# Tuning an antibody against a RelE/ParE family toxin

The target is a type II toxin-antitoxin system RelE/ParE family toxin from Oxalobacteraceae.

Target sequence: MARQIIWSDSATEDIEAIADRIAQDSQSNASRVVKKILAVADDLDRFPHLGAVVPEANDANLRQRIVFHYRLIYRIELDTINILAVIHARRRLRNR

Starting antibody Fv, with heavy (HC) and light (LC) chains each numbered sequentially: VH: EVQLVESGGGLVQPGGSLKLSCAASGFTFSNDGMNWVRQAPGKGLEWVARIRSKLDNYDTYYADSVKDRFTISRDDSKNTAYLQMNNLKTEDTAVYYCARNNQLIKTSFDYWGQGTLVTVSS VL: QTVVTQEPSLTVSPGGTVTLTCGSSTGEIEVELNVNWVQQKPGQAPRGLIGSMNARFSGTPARFSGSLLGGKAALTLSGVQPEDEAEYYCLLLGSRAYVFGGGTKLTVL

In silico complex, binder last:
């Protein structure tokens, strides 16, 4: 069975902040970036281990995909994939 | 299929208490947020309270009109959300609906129950 | 205090096109991430129609589409049917509070 993809509120708030910042310059680009991040997330259940292990974490199930300049950070669980954060590629994942 | 069924409505006097239940089926309840929304007779929809999923530590939020009087809770082992309503006022008279946040992203209200009527009248 | 503003009522002929708008007192809506549309037919419970980023929920006809229009969220019905006569609520999802608009009563004549 494909794993269910679940968004934490924190990750959704991250996307909201990204969208708001980009929209100050271009509303169409904000929409495009958000849609791409959501599309990559929706496809994570196909090959969840293809995302790189988060380098600052010592946990093989904490993975990331790079989408534009953002790290889409997720955790692989038995029946779910939990989207935990969307942060700029230069930012470190802070303690959760 | 997803189903949400509210119960526990009824007639109560001002100052009284009532506890509503929302029984859920057809999805993994613990993965989704749950909300209570009310509709006074002849009026529009008003969001009342929200409880986040297990992933978000079951955090709760309330409309200012009900803060400190109402408590939202959930029991994931019973697939049920609750609304404890204390110190009820006549303006709390409404049909109370439960609704879930869509599990694709938290900002999507996809399924609603049929509602339970609460009447606060002396 | 966020206030969500919708047209109180609109009328459209069957087969026509109508656009409902949803504005926020806190500023322009720049991305529909936090916008939902809810339909309520007379005497019935509400149902979700369109969710985040204008995604249609299961069972929502293709004639319903969401968009941005001049800093407001918009719901467009193209080829309106008699069964579309309903009240339509815009819902803005804030981090601490969710706010419904006052609703638009759509009459199909």
């Amino acid at each position: 069975m494909a794993r269910q993809i679940i968004w934490s509120d924190s990750a959704t708030e991250d996307i909201e902040a990204i969208a708001d910042r980009i929209a100050q310059d271009s509303q169409s680009n904000a929409s495009r970036v958000v849609k791409k991040i959501l599309a990559v997330a929706d496809d994570l259940d196909r090959f969840p281990h293809l995302g790189a292990v988060v380098p600052e974490a010592n946990d093989a199930n904490l993975r990331q995909r790079i989408v534009f300049h953002y790290r889409l950070i997720y955790r692989i669980e038995l029946d779910t994939i939990n989207i935990l954060a969307v942060i700029h590629a230069r930012r470190r994942l802070r303690n959760r | 299929e997803v189903q949400l069924v509210e119960s526990g409505g009824g007639l109560v006097q001002p100052g009284g208490s009532l506890k509503l239940s929302c029984a859920a089926s057809g999805f993994t309840f613990s993965n989704d947020g749950m909300n209570w929304v009310r509709q006074a007779p002849g009026k529009g929809l008003e969001w009342v309270a929200r409880i986040r999923s297990k992933l978000d530590n079951y955090d709760t939020y309330y409309a200012d009109s009900v803060k400190d009087r109402f408590t939202i809770s959930r029991d994931d082992s019973k697939n049920t959300a609750y609304l404890q309503m204390n110190n009820l006022k006549t303006e709390d008279t409404a049909v109370y609906y439960c609704a879930r946040n869509n599990q694709l992203i938290k900002t999507s209200f996809d399924y609603w129950g049929q509602g339970t009527l609460v009447t606060v009248s002396s | 205090q966020t206030v969500v503003t919708q047209e109180p009522s609109l009328t459209v002929s069957p087969g026509g096109t109508v656009t409902l708008t949803c504005g926020s007192s806190t500023g322009e809506i720049e991305v529909e991430l936090n916008v939902n549309w809810v339909q309520q037919k007379p005497g019935q419970a509400p149902r979700g129609l369109i969710g985040s980023m204008n995604a249609r929920f299961s069972g929502t006809p293709a004639r319903f589409s969401g968009s941005l229009l001049g800093g407001k969220a918009a719901l467009t019905l193209s080829g309106v049917q008699p069964e579309d006569e309903a009240e339509y609520y815009c819902l803005l999802l804030g981090s601490r509070a969710y706010v419904f608009g006052g609703g638009t009563k759509l009459t199909v004549l």

None of these antibodies has been made or assayed, so every structure and binding effect is a computed prediction.

## Mutant 1

Q: With the starting design as the template, what do HC K106L, LC V31D and LC L33Y do?

A: They are predicted to diminish binding sharply. In the template, HC Lys106 rests against target Asp9 and Thr12, LC Val31 against target Ala19, and LC Leu33 against target Ile15 and Glu16. The mutant cannot be placed reliably, but a charge and a bulky polar ring may suit those LC sites poorly. The template stays.

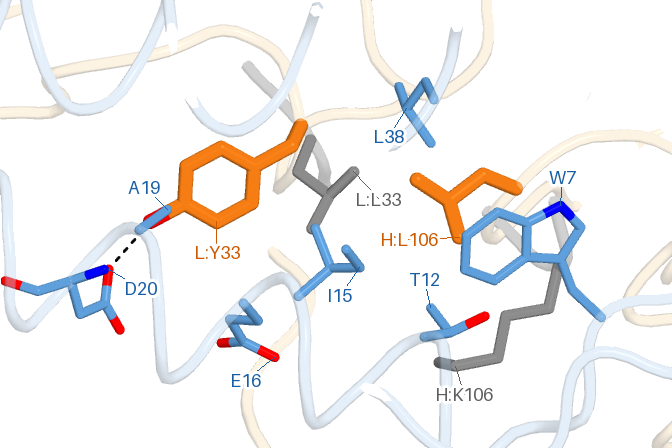
LC L33Y and HC K106L near target Trp7, Thr12, Ile15 and Glu16, with old side chains gray, new ones orange and target residues blue. In every panel, a dashed line is a polar contact in that particular model; the discussion ignores those that don't recur across predictions.

## Mutant 2

Q: How does HC K106R fare with LC L33F and N34H?

A: Predicted binding is about the same, and the template is kept. HC Arg106 lies against target Trp7 and Leu38 instead of Asp9 and Thr12. LC Phe33 preserves leucine's contacts, while LC His34 hydrogen-bonds to target Asp20 instead of Glu16. These look like exchanges between comparable interactions, though gains could be masking losses.

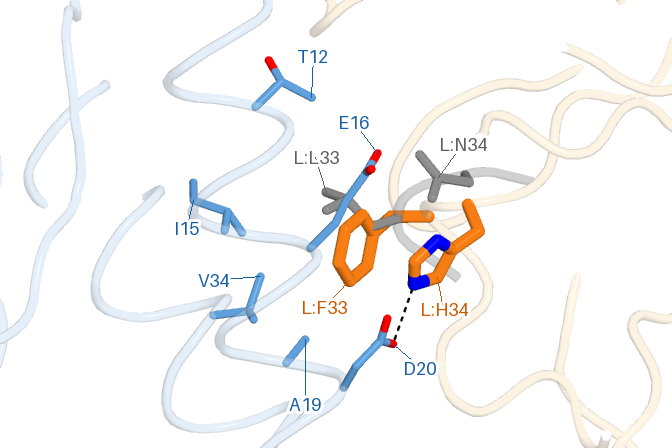
LC L33F and N34H beside target Ile15, Glu16 and Asp20.

## Mutant 3

Q: What follows from HC L55T and D56T with LC N34E?

A: A large drop in binding is predicted, so none is retained. In the template, HC Leu55 touches target Ser8 and Asn82, HC Asp56 hydrogen-bonds to the backbone of target Asp9, and LC Asn34 to target Glu16. No dependable complex emerges for the mutant, but repulsion between LC Glu34 and target Glu16 is a plausible contributor.

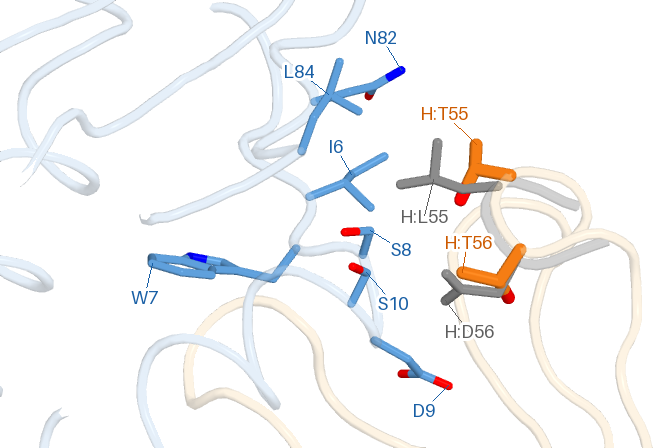
HC D56T and L55T, overlaid on the template's pose, near target Ser8, Asp9 and Asn82.

## Mutant 4

Q: What about HC K106L and T107R with LC E30T?

A: This set is predicted to boost binding greatly, and the mutant becomes the template. HC Thr107 only grazes target Thr12, whereas Arg107 lies against it and forms salt bridges with target Glu13 and Glu16. HC Leu106 meets hydrophobic target Trp7 and Leu38. LC Thr30 removes a negative charge near target Asp20 but loses a backbone hydrogen bond to target Gln27. Better matching of charge and hydrophobicity in CDR-H3 probably helps, although no mutation is tested alone.

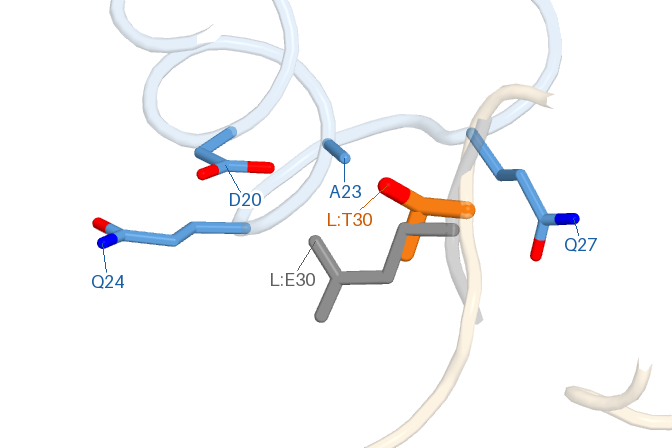
LC E30T beside target Asp20, Ala23 and Gln27.

## Mutant 5

Q: How does binding respond to HC R50V and R52N with LC V31K?

A: It is predicted to diminish steeply, and the template stands. The template's HC Arg50 and Arg52 form salt bridges with target Asp9, and Arg52 also with target Glu13. Neutral replacements cannot supply these. LC Lys31 also brings a charge where valine meets target Ala19 and Ala30. Either change could hurt, but the mutant's placement is uncertain.

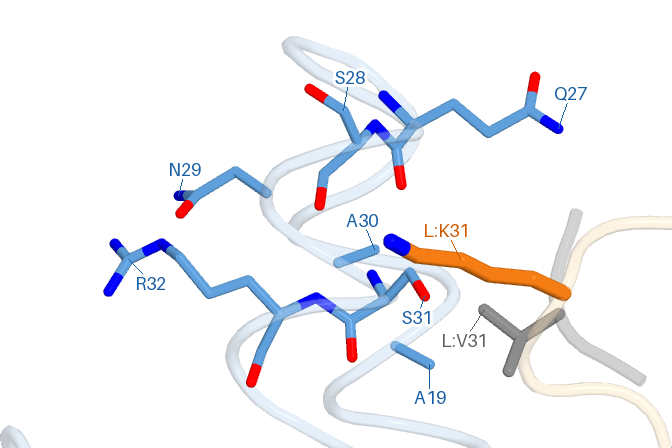
LC V31K, overlaid on the template's pose, near target Ala19, Gln27 and Ala30.

## Mutant 6

Q: What is the effect of HC N57W and L104I with LC L33D?

A: Modelled binding is much diminished, so the mutant is set aside. HC Trp57 makes fuller contact with target Arg96 than asparagine does, but HC Ile104 loses target Ile6 while keeping Gln4. LC Asp33 has no lasting contact, giving up target Ile15 and Glu16. A short acid seems ill suited to this hydrophobic and acidic spot.

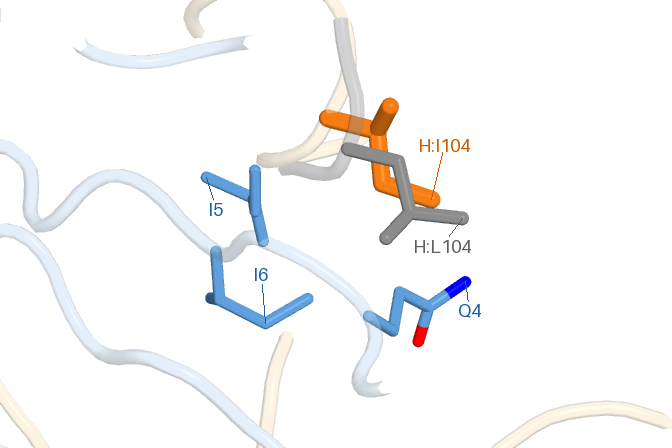
HC L104I beside target Gln4, Ile5 and Ile6.

## Mutant 7

Q: Where do HC D56N and R107L with LC L33D lead?

A: They lead to far weaker predicted binding, and the template is unchanged. No trustworthy bound structure results. However, HC Leu107 cannot reproduce arginine's salt bridges with target Glu13 and Glu16, and LC Asp33 again replaces a hydrophobic contact. Those likely costs obscure any effect of neutralizing HC Asp56.

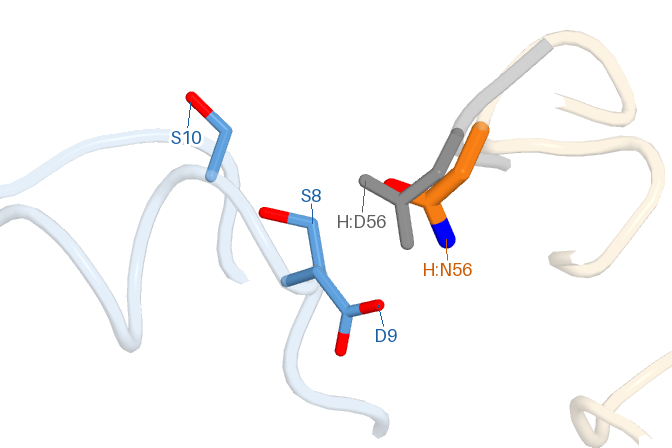
HC D56N, overlaid on the template's pose, near target Ser8, Asp9 and Ser10.

## Mutant 8

Q: What happens with HC D56H and L104N plus LC V31F?

A: The combination is predicted to diminish binding heavily and is dropped. Its binding geometry is unresolved. Phenylalanine may be too large where LC Val31 meets target Ala19 and Ala30. The HC mutations may also disturb the hydrogen bond from Asp56 to the target backbone and the contacts of Leu104 with target Gln4 and Ile6.

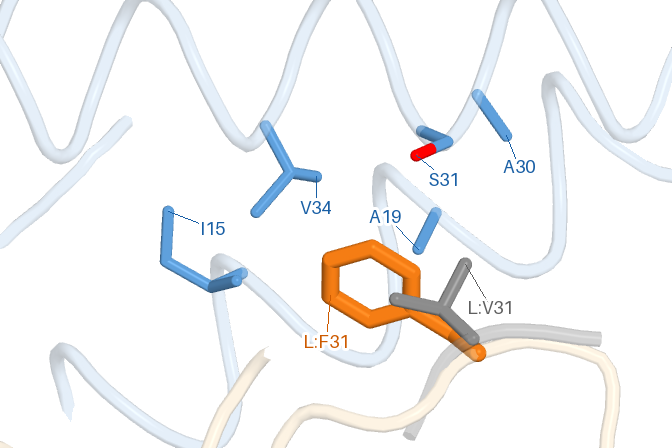
LC V31F among target Ala19, Ala30 and Val34.

## Mutant 9

Q: How do LC T30E, N34S and S95I compare with the template?

A: A large boost in binding is predicted, and all three carry forward. LC Glu30 restores the backbone hydrogen bond to target Gln27. The smaller LC Ser34 keeps the hydrogen bond to target Glu16, and LC Ile95 touches target Glu13 as serine does. Elsewhere, HC Asp56 gains a hydrogen bond to the backbone of target Ser10. These modest shifts do not fully explain so large a gain.

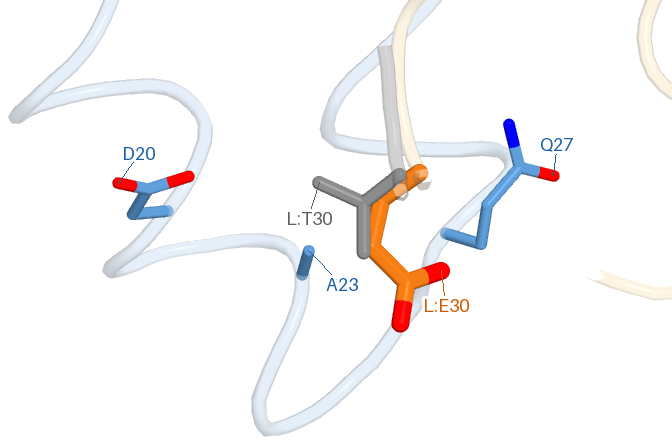
LC T30E beside target Asp20, Ala23 and Gln27.

## Mutant 10

Q: What comes of HC L55D and L106F with LC E30D?

A: Binding is predicted to diminish greatly, so the template holds. HC Asp55 gains a salt bridge with target Arg75 but loses target Ser8, while HC Phe106 touches target Leu38 as well as Trp7. LC Asp30 bonds to target Gln27 through its side chain instead of its backbone. Meanwhile, HC Gln103 loses a hydrogen bond to target Trp7, and LC Val31 loses target Ala30 and Val34. The local gains may come at the expense of overall fit.

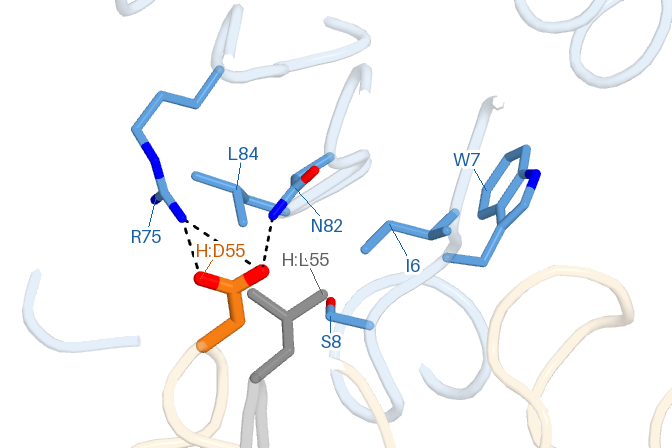
HC L55D near target Ser8, Arg75, Asn82 and Leu84.

## Mutant 11

Q: What does HC Q103N do alongside LC S34R and I95S?

A: Computed binding hardly moves, and the template remains. HC Asn103 keeps the backbone pairing with target Trp7 but lacks glutamine's side-chain hydrogen bonds to target Trp7 and Asp9. LC Arg34 forms salt bridges with target Glu16 and Asp20, and LC Ser95 still touches target Glu13. HC Arg107 adds a salt bridge to target Asp9, while LC Val31 loses target Val34. Gains and losses may cancel.

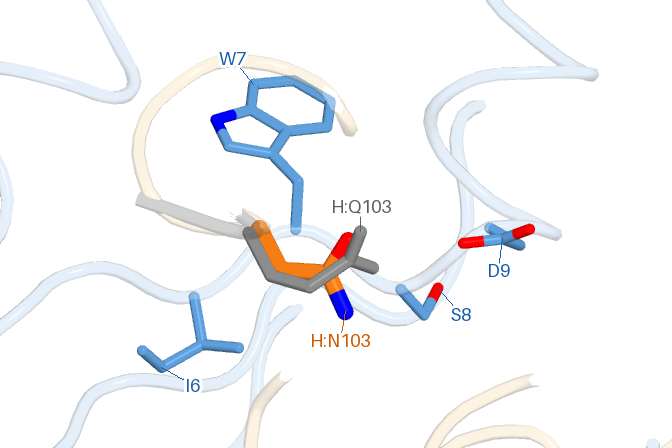
HC Q103N beside target Trp7, Ser8 and Asp9.

## Mutant 12

Q: How about HC D56Y and L104M with LC E30I?

A: Predicted binding falls sharply, and the mutations are discarded. The mutant has no convincing docked arrangement. One possible cost is removing HC Asp56, whose carboxylate accepts hydrogen bonds from the backbone of target Asp9 and Ser10. The other mutations alter residues that contact target Gln4, Ile6, Ala23 and Gln27.

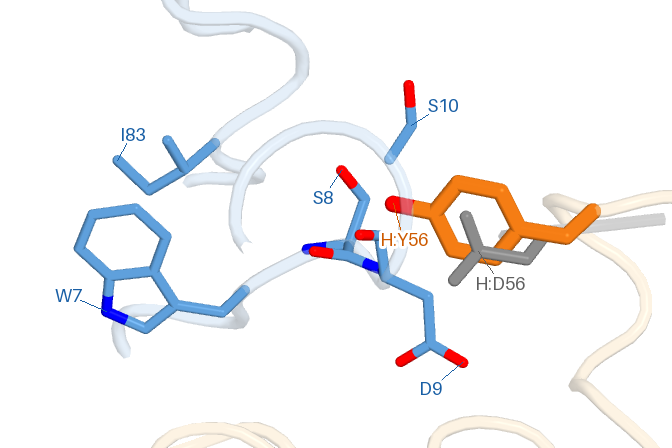
HC D56Y, overlaid on the template's pose, near target Ser8, Asp9 and Ser10.

## Mutant 13

Q: And if HC D56Y comes with LC E30R and I95V?

A: This too is predicted to diminish binding severely, leaving the template in place. HC Tyr56 contacts target Ile6 and the Trp7 backbone instead of Asp9 and Ser10, and HC Arg52 loses its salt bridge with target Glu13. LC Arg30 pairs with target Asp20 but gives up Gln27, while LC Val95 adds contact with target Asp9. Disruption around CDR-H2 may outweigh the additions.

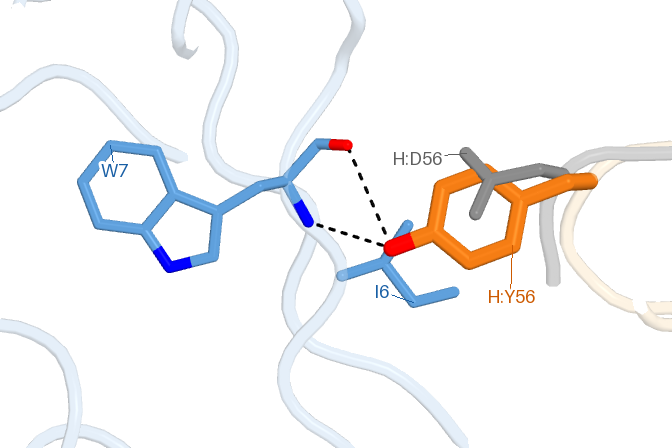
HC D56Y near target Ile6 and Trp7, with the template overlaid on the mutant's pose.

## Mutant 14

Q: What results from HC D56R and Q103W with LC E30Y?

A: Greatly diminished binding is expected, so the template is retained. Its HC Asp56 and Gln103 hydrogen-bond to the target stretch from Trp7 to Ser10, and its LC Glu30 meets target Ala23 and Gln27. Larger replacements may crowd these sites, though the modelled complex is too uncertain to tell.

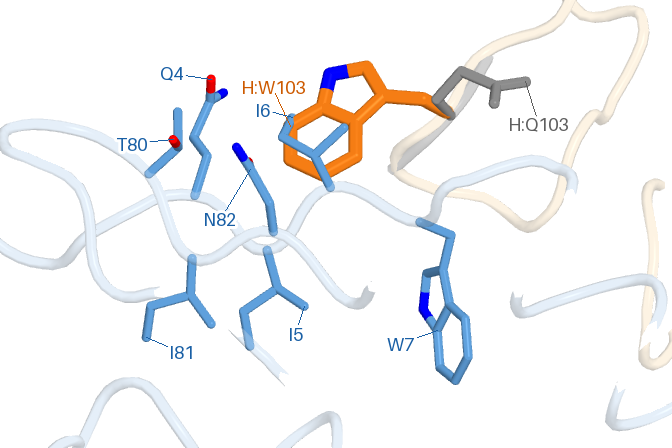
HC Q103W, overlaid on the template's pose, near target Gln4, Ile6 and Trp7.

## Mutant 15

Q: How does HC D56G perform with LC E30D and L33P?

A: The trio is predicted to diminish binding drastically and is not adopted. Without a credible bound structure, the reasons are tentative. HC Gly56 has no side chain to engage the target backbone. LC Pro33 may distort its loop and forfeit leucine's contacts with target Ile15, Glu16 and Val34.

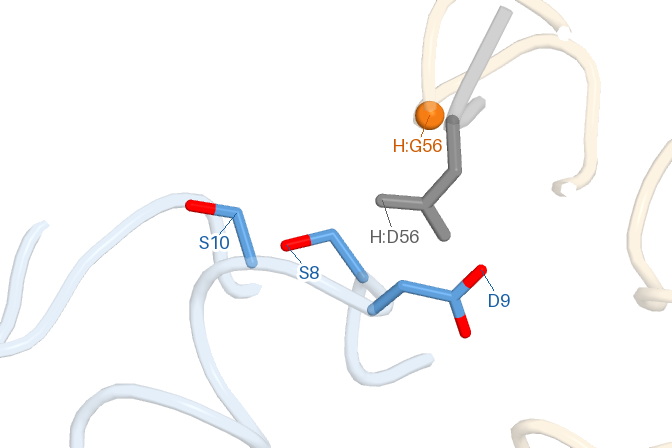
HC D56G beside target Ser8, Asp9 and Ser10.

## Mutant 16

Q: What do HC Q103N and L104R do with LC I95S?

A: They are predicted to boost binding, and this mutant becomes the template. HC Asn103 keeps only the backbone pairing with target Trp7. HC Arg104 contacts target Gln4 and Ile6 as leucine does, LC Ser95 stays against target Glu13, and HC Arg107 gains a salt bridge with target Asp9. Mutant 11 shares that bridge, HC Q103N and LC I95S without improving. The difference thus points to HC Arg104, to keeping LC Ser34, or to both, but the contacts do not settle which.

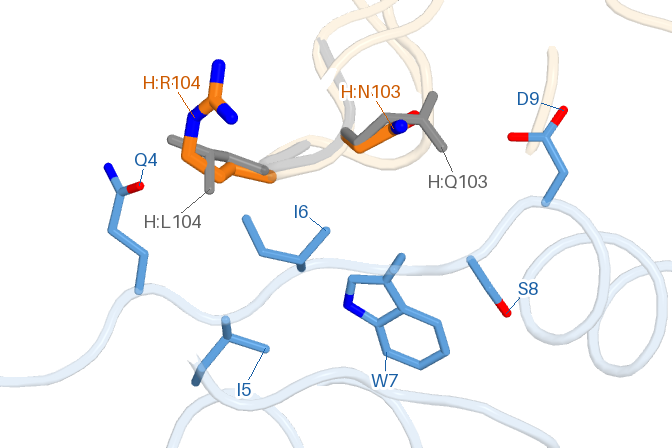
HC Q103N and L104R beside target Gln4, Ile6, Trp7 and Asp9.

## The resulting design

Mutant 16 is the best overall, with far stronger predicted binding than the start. It differs from the start by HC Q103N, L104R, K106L and T107R, and LC N34S.

Its sequence: VH: EVQLVESGGGLVQPGGSLKLSCAASGFTFSNDGMNWVRQAPGKGLEWVARIRSKLDNYDTYYADSVKDRFTISRDDSKNTAYLQMNNLKTEDTAVYYCARNNNRILRSFDYWGQGTLVTVSS VL: QTVVTQEPSLTVSPGGTVTLTCGSSTGEIEVELSVNWVQQKPGQAPRGLIGSMNARFSGTPARFSGSLLGGKAALTLSGVQPEDEAEYYCLLLGSRAYVFGGGTKLTVL

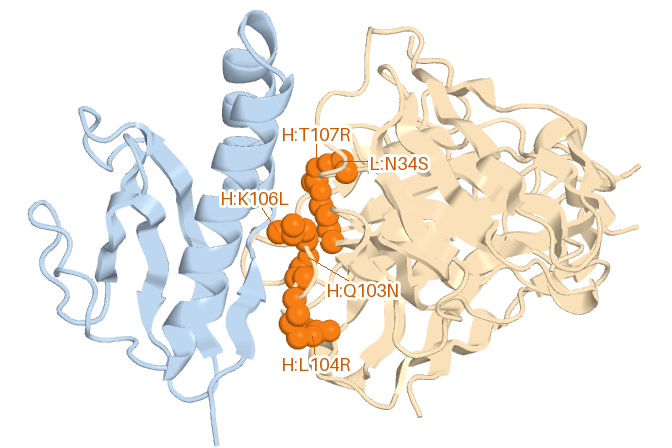
The whole final complex, with the target pale blue, the antibody pale orange and side chains that differ from the start as orange spheres.

## What this target wants

Because the mutations come in groups, preferences at single positions are inferences. The predictions favor arginines at HC 50, 52 and 107, facing the acidic patch of target Asp9, Glu13 and Glu16. They also favor a hydrogen-bond donor such as serine at LC 34, beside target Glu16.

Hydrophobic side chains of moderate size suit the neighboring surfaces: HC Leu106 on target Trp7 and Leu38, LC Val31 on target Ala19 and Ala30, and LC Leu33 on target Ile15 and Val34. Phenylalanine also appears tolerated at LC 33. Leucine is favored at HC 55, and arginine or leucine at HC 104 along target Gln4 and Ile6.

Backbone hydrogen bonds complete the interface, linking HC Asn103 to target Trp7, LC Glu30 to target Gln27, and HC Asp56 to target Asp9 and Ser10. Although HC Asp56 sits near a like charge, every mutant replacing it has much weaker predicted binding.

The predictions argue against removing that aspartate or the salt-bridging arginines, adding charge or bulk at LC 31, placing acids at LC 33 or 34, and accepting a new salt bridge at the cost of the surrounding fit.